Researcher: The target is a GNAT family N-acetyltransferase from Hyellaceae: MRIIKESNIKLIEYNSAEFQQACQLRYELFFAEHSLPWHIVQDESQADYFHAAILIKNSVVAYGQLVPQDNSVYQISQMVVKPGYQGQNLGSKILLCLIDRAKSAKAIALTLHARTTAVGFYQRFGFQTHGTEFLSATTGIPHITMNKSLSSSLL

The starting design is a 92-residue minibinder: SLIDLFDELMRRLGYKREERERMRRELYELYRDILENLNKEEARDFVQIVRNVFGEDLAEELERMIKNANEEEMKMLRAMYKFLLRELRKDI

Where do they meet?

Modeller: The binder's third helix lies along the target's His34 to His39 stretch. Its fifth helix runs past target Ile40 and the acidic Asp43 and Glu44, and its tail reaches target Phe30, Phe31, Gln78 and His113. All structures and outcomes here are computed predictions, not measurements.

Researcher: Is binding gained or reduced with leucine 88 to phenylalanine plus arginine 89 to tyrosine?

Modeller: Sharply reduced, the prediction says. In the starting design, binder Leu88 rests against target Ile40. Binder Arg89 forms a salt bridge with target Asp43 and hydrogen bonds with Ser45 and the Ile40 backbone. Tyrosine lacks that charge, and both new rings may crowd the site, but the mutant has no reliable pose to show which matters.

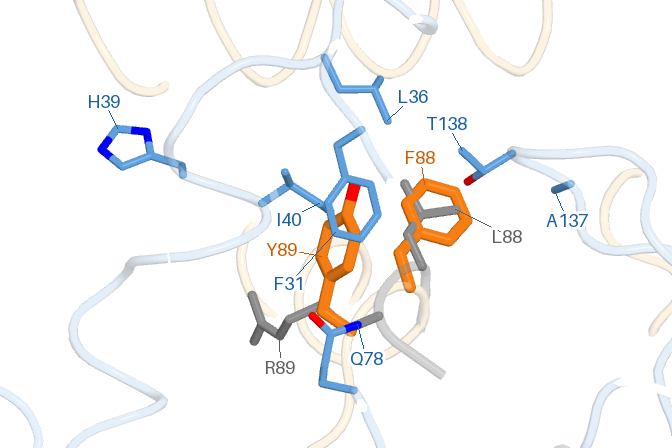
Leucine 88 to phenylalanine and arginine 89 to tyrosine, overlaid on the earlier pose near target Ile40 and Gln78, with old side chains gray, new ones orange and target residues blue. Dashes in these pictures mark polar contacts in a single prediction; the text counts only contacts that most of the models share.

Researcher: I'm worried tyrosine 15 to lysine might wreck binding. Should I be?

Modeller: No, it seems to leave predicted binding alone. Binder position 15 lies in a loop, and neither side chain makes lasting contact with the target. The starting design remains the working design.

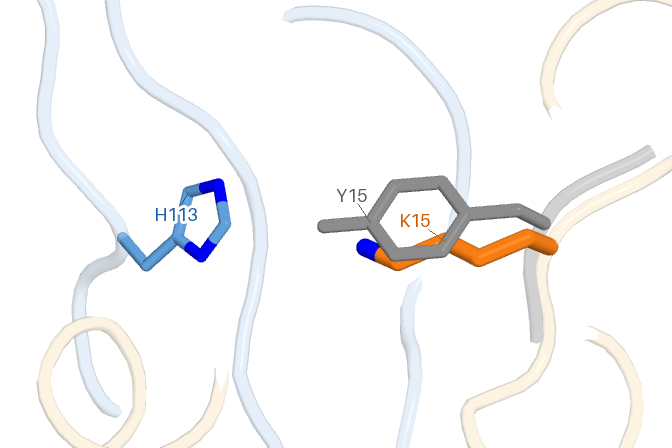
Tyrosine 15 to lysine, with target His113.

Researcher: A mutant with aspartate 91 to glutamate and isoleucine 92 to leucine binds about as well as the working design. True or false?

Modeller: False; it is predicted to bind worse. Binder Asp91 hydrogen bonds to target His113, whereas the longer glutamate bonds to Ser136 and Thr138. Binder Ile92 nestles against target Phe30, Phe31 and Gln78, while leucine keeps Gln78 but leaves the aromatic rings. Both substitutions are chemically mild, yet together they rearrange the tail, and either could be responsible.

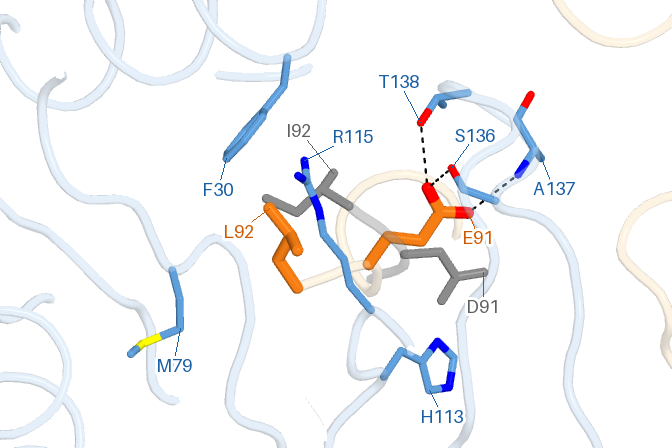
Aspartate 91 to glutamate and isoleucine 92 to leucine near target Phe30, His113 and Ser136, with the old binder overlaid on the new pose.

Researcher: Does glutamine 48 to threonine leave binding unchanged?

Modeller: Yes, essentially unchanged in the prediction. Binder Gln48 hydrogen bonds to the backbone of target Ser35 and leans on Pro37. The shorter threonine only grazes them, so those contacts appear dispensable. Glutamine stays.

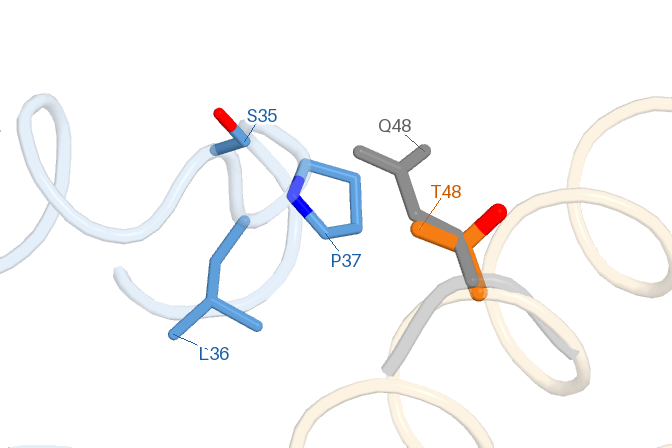
Glutamine 48 to threonine beside target Ser35, Leu36 and Pro37.

Researcher: Say we engineer in aspartate 45 to proline and lysine 90 to phenylalanine. Gain, loss, or no real change?

Modeller: A large predicted loss, with no dependable pose. Binder Asp45 sits against target Pro37 and hydrogen bonds to His39, while binder Lys90 lies along target Gln75 and His113. Proline lacks the backbone NH a helix needs and may distort the third helix, though the ring at 90 could also be a poor fit.

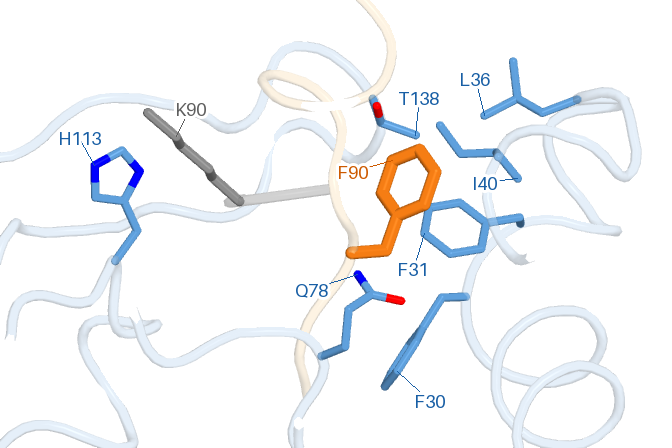
Lysine 90 to phenylalanine, overlaid on the earlier pose, with target Phe30, Phe31, Gln78 and His113.

Researcher: Is binding gained or reduced with glutamate 36 to lysine plus isoleucine 92 to phenylalanine?

Modeller: Gained, by prediction, and this mutant becomes the working design. Binder Phe92 keeps isoleucine's contact with target Phe30 and Phe31, adds Thr138 and Thr139, and forms a backbone hydrogen bond with Gln78. A larger aromatic side chain plausibly fills this pocket better. Binder position 36 has no steady target contact either way, but the substitutions come together, so Phe92 can't take sole credit.

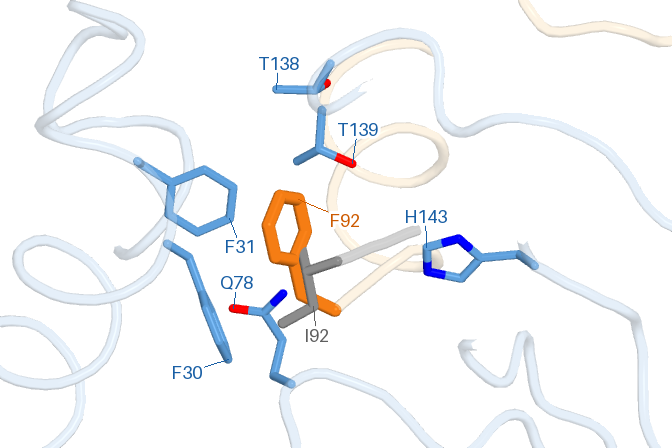
Isoleucine 92 to phenylalanine among target Phe30, Phe31, Thr138 and Thr139.

Researcher: Should I worry that leucine 13 to glutamine with leucine 85 to lysine might wreck binding?

Modeller: Yes, binding is predicted to worsen greatly, and the binder finds no settled placement. Binder Leu85 presses against target Ile40 and Asp43. Lysine might suit the aspartate, but it puts a charge beside the hydrophobic isoleucine. Binder Leu13 only brushes target Ala137, so glutamine there might instead disturb the binder's own packing.

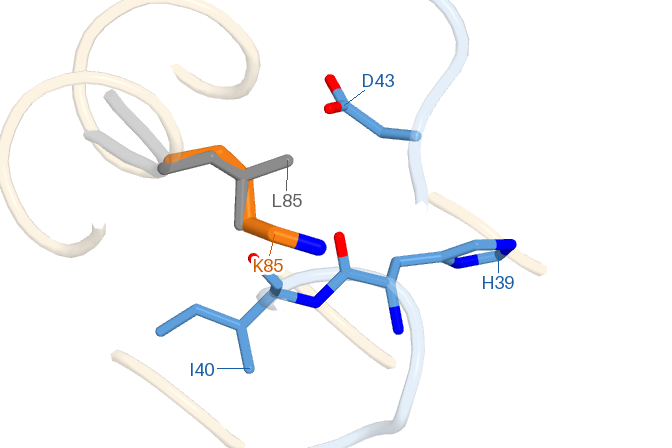
Leucine 85 to lysine, overlaid on the earlier pose beside target His39, Ile40 and Asp43.

Researcher: The mutant with arginine 86 to glutamate and lysine 90 to proline binds about as well as the working design. True or false?

Modeller: False; predicted binding is far worse, and no trustworthy pose emerges. Binder Arg86 just reaches target Tyr49, and binder Lys90 rests on target Gln75 and His113. Proline could bend the helix end that positions the tail, while glutamate brings negative charge toward an already acidic site. Their effects can't be separated.

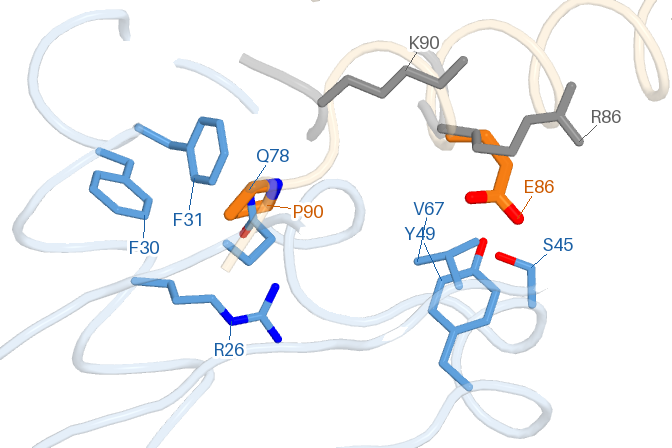
Arginine 86 to glutamate and lysine 90 to proline, overlaid on the earlier pose, with target Tyr49, Val67 and Gln78.

Researcher: Does methionine 74 to lysine leave binding unchanged?

Modeller: No, predicted binding goes down. Neither side chain at binder position 74 holds a target contact. Elsewhere, binder Lys82 gains a salt bridge with target Asp43, and binder Asp91 loses a hydrogen bond to target Ser136. The contacts give no clear explanation.

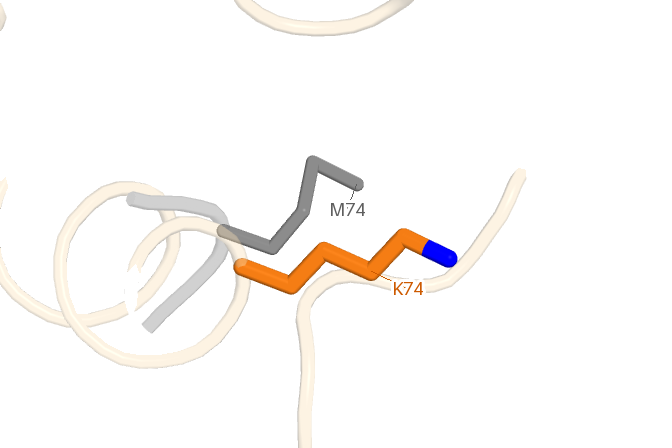
Methionine 74 to lysine, with no target residue close enough to draw.

Researcher: Say we put in valine 53 to proline and arginine 89 to tyrosine. Gain, loss, or no real change?

Modeller: A heavy predicted loss, without a credible pose. Binder Val53 touches target Ala137, and proline there may strain the third helix. Tyrosine again removes binder Arg89's salt bridge to target Asp43 and its reach to polar neighbours, which here include Tyr49. Either substitution could be enough.

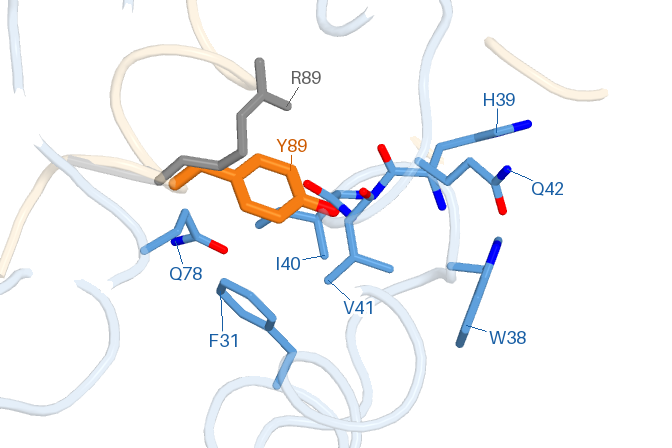
Arginine 89 to tyrosine, overlaid on the earlier pose near target His39, Ile40 and Gln78.

Researcher: Is binding gained or reduced with arginine 86 to lysine?

Modeller: Reduced, according to the prediction. Binder Arg86 only skims target Tyr49, and lysine makes similarly faint contact with Tyr49, Val67, Pro68 and Gln69. The contacts don't account for the drop, but positive charge alone doesn't seem sufficient here.

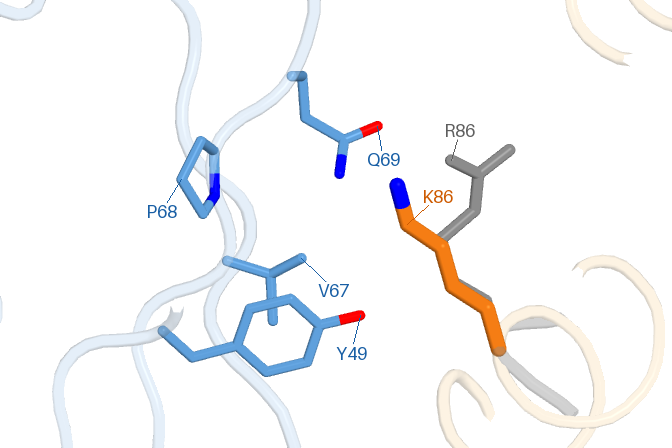
Arginine 86 to lysine near target Tyr49, Val67, Pro68 and Gln69.

Researcher: I'm worried tyrosine 81 to phenylalanine might wreck binding. Should I be?

Modeller: No, it is predicted to enhance it, and the mutant becomes the working design. Binder Tyr81 hydrogen bonds to target His39 in the starting design, but hardly touches it once Lys36 and Phe92 are in. Phenylalanine packs against His39, and binder Leu85 regains its own contact with that histidine. Removing the hydroxyl probably lets the ring settle closer.

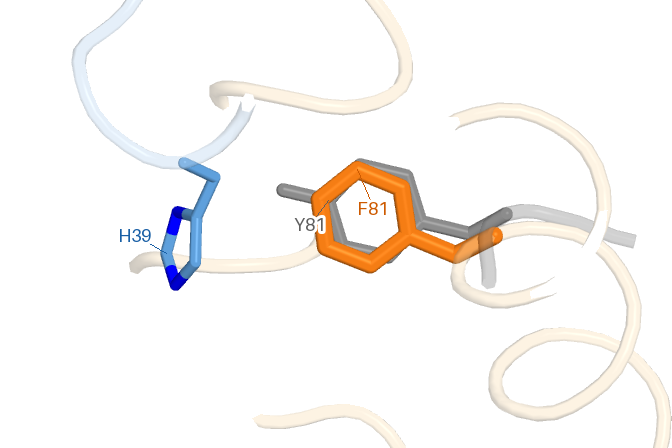
Tyrosine 81 to phenylalanine beside target His39.

Researcher: The glutamate 41 to lysine mutant and the working design bind about equally. True or false?

Modeller: True, about equally in the prediction. Binder Glu41 lies against target His39, and lysine barely reaches it. Tolerating a charge reversal suggests this contact contributes little. Glutamate is kept.

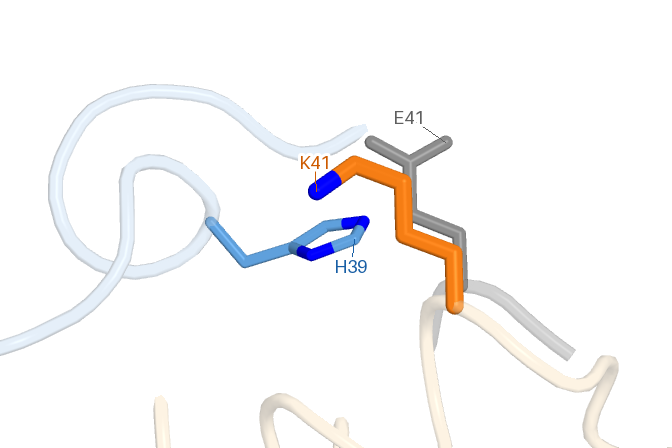
Glutamate 41 to lysine beside target His39.

Researcher: Does lysine 82 to leucine leave binding unchanged?

Modeller: Yes, predicted binding is about the same. Binder Lys82 forms a salt bridge with target Glu44, whereas leucine merely grazes Asp43. Binder Lys36 now pairs with Glu44, which may compensate. The working design keeps Lys82.

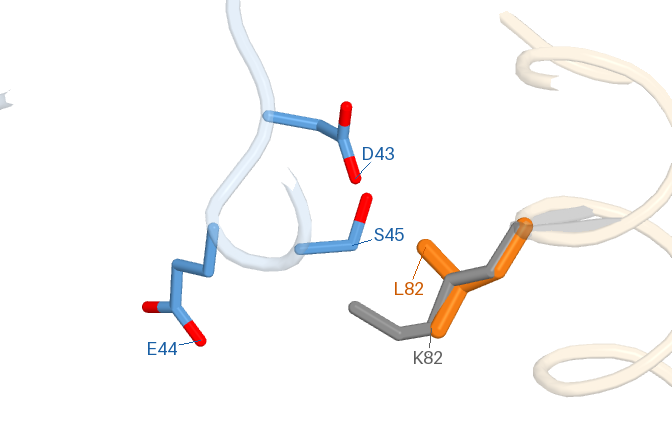
Lysine 82 to leucine near target Asp43, Glu44 and Ser45.

Researcher: Say we introduce asparagine 52 to glutamine and arginine 89 to tyrosine. Gain, loss, or no real change?

Modeller: A large predicted loss, and the pose is too uncertain to read. Binder Asn52 hydrogen bonds to the backbone of target His34 and Ser35, which a longer amide might miss. Suspicion falls more on losing binder Arg89 and its bridge to target Asp43, since tyrosine there fares badly with three different partners, though it never appears alone.

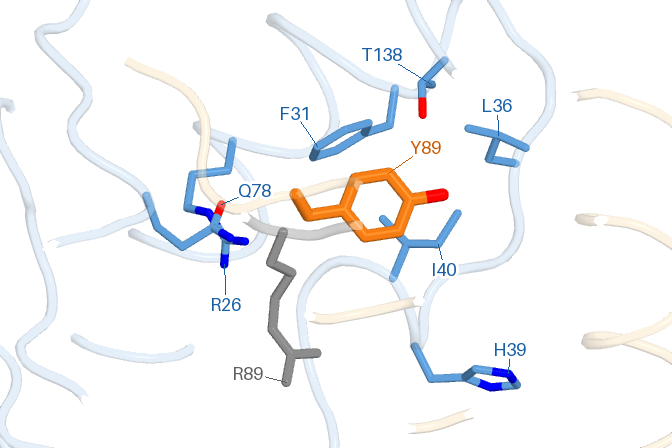
Arginine 89 to tyrosine, with target Phe31, Ile40 and Gln78.

Researcher: Is binding gained or reduced with asparagine 52 to lysine?

Modeller: Neither; predicted binding holds about level. Binder Lys52 gives up asparagine's hydrogen bonds and lies against target Leu36 instead. Those bonds appear replaceable, which further points to position 89 in the previous mutant. Asparagine stays.

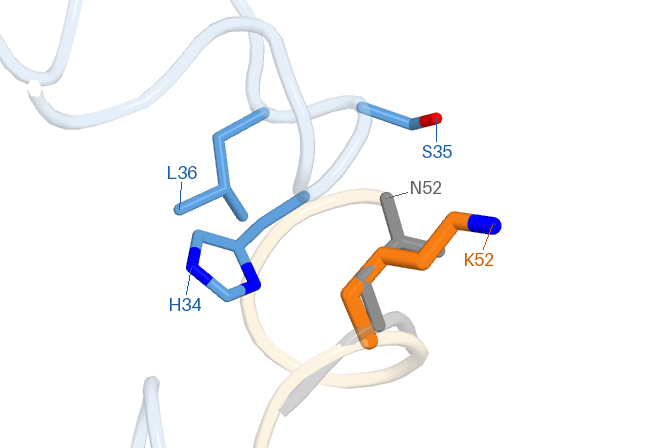
Asparagine 52 to lysine beside target His34, Ser35 and Leu36.

Researcher: Which design comes out best overall?

Modeller: The one carrying glutamate 36 to lysine, tyrosine 81 to phenylalanine and isoleucine 92 to phenylalanine. It has a confidently modelled interface and is predicted to bind far better than the start.

Its sequence is: SLIDLFDELMRRLGYKREERERMRRELYELYRDILKNLNKEEARDFVQIVRNVFGEDLAEELERMIKNANEEEMKMLRAMFKFLLRELRKDF

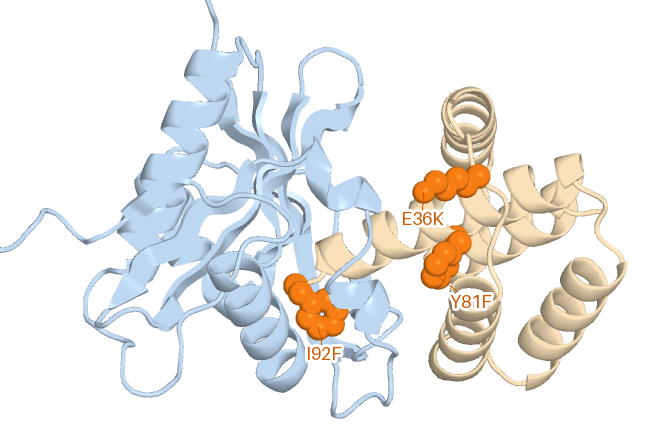
The whole final complex, with the target pale blue, the binder pale orange and side chains that differ from the start as orange spheres.

Researcher: So what does this target want from a binder?

Modeller: The predictions favor a closely fitted fifth helix and tail. On the binder, that means phenylalanine at 81 against target His39, leucines at 85 and 88 over target Ile40, and arginine at 89 reaching target Asp43. In the tail, they favor Asp91 by target His113 and Ser136, and Phe92 against target Phe30 and Phe31. Of these, only position 81 is changed in isolation, so the rest are less certain.

Binder positions 15, 41, 48, 52 and 82 each tolerate the single substitution tried. The predictions argue against lysine at 74 or 86 and, on evidence from paired substitutions, against tyrosine at 89, a charge at 85 and prolines within the contacting helices.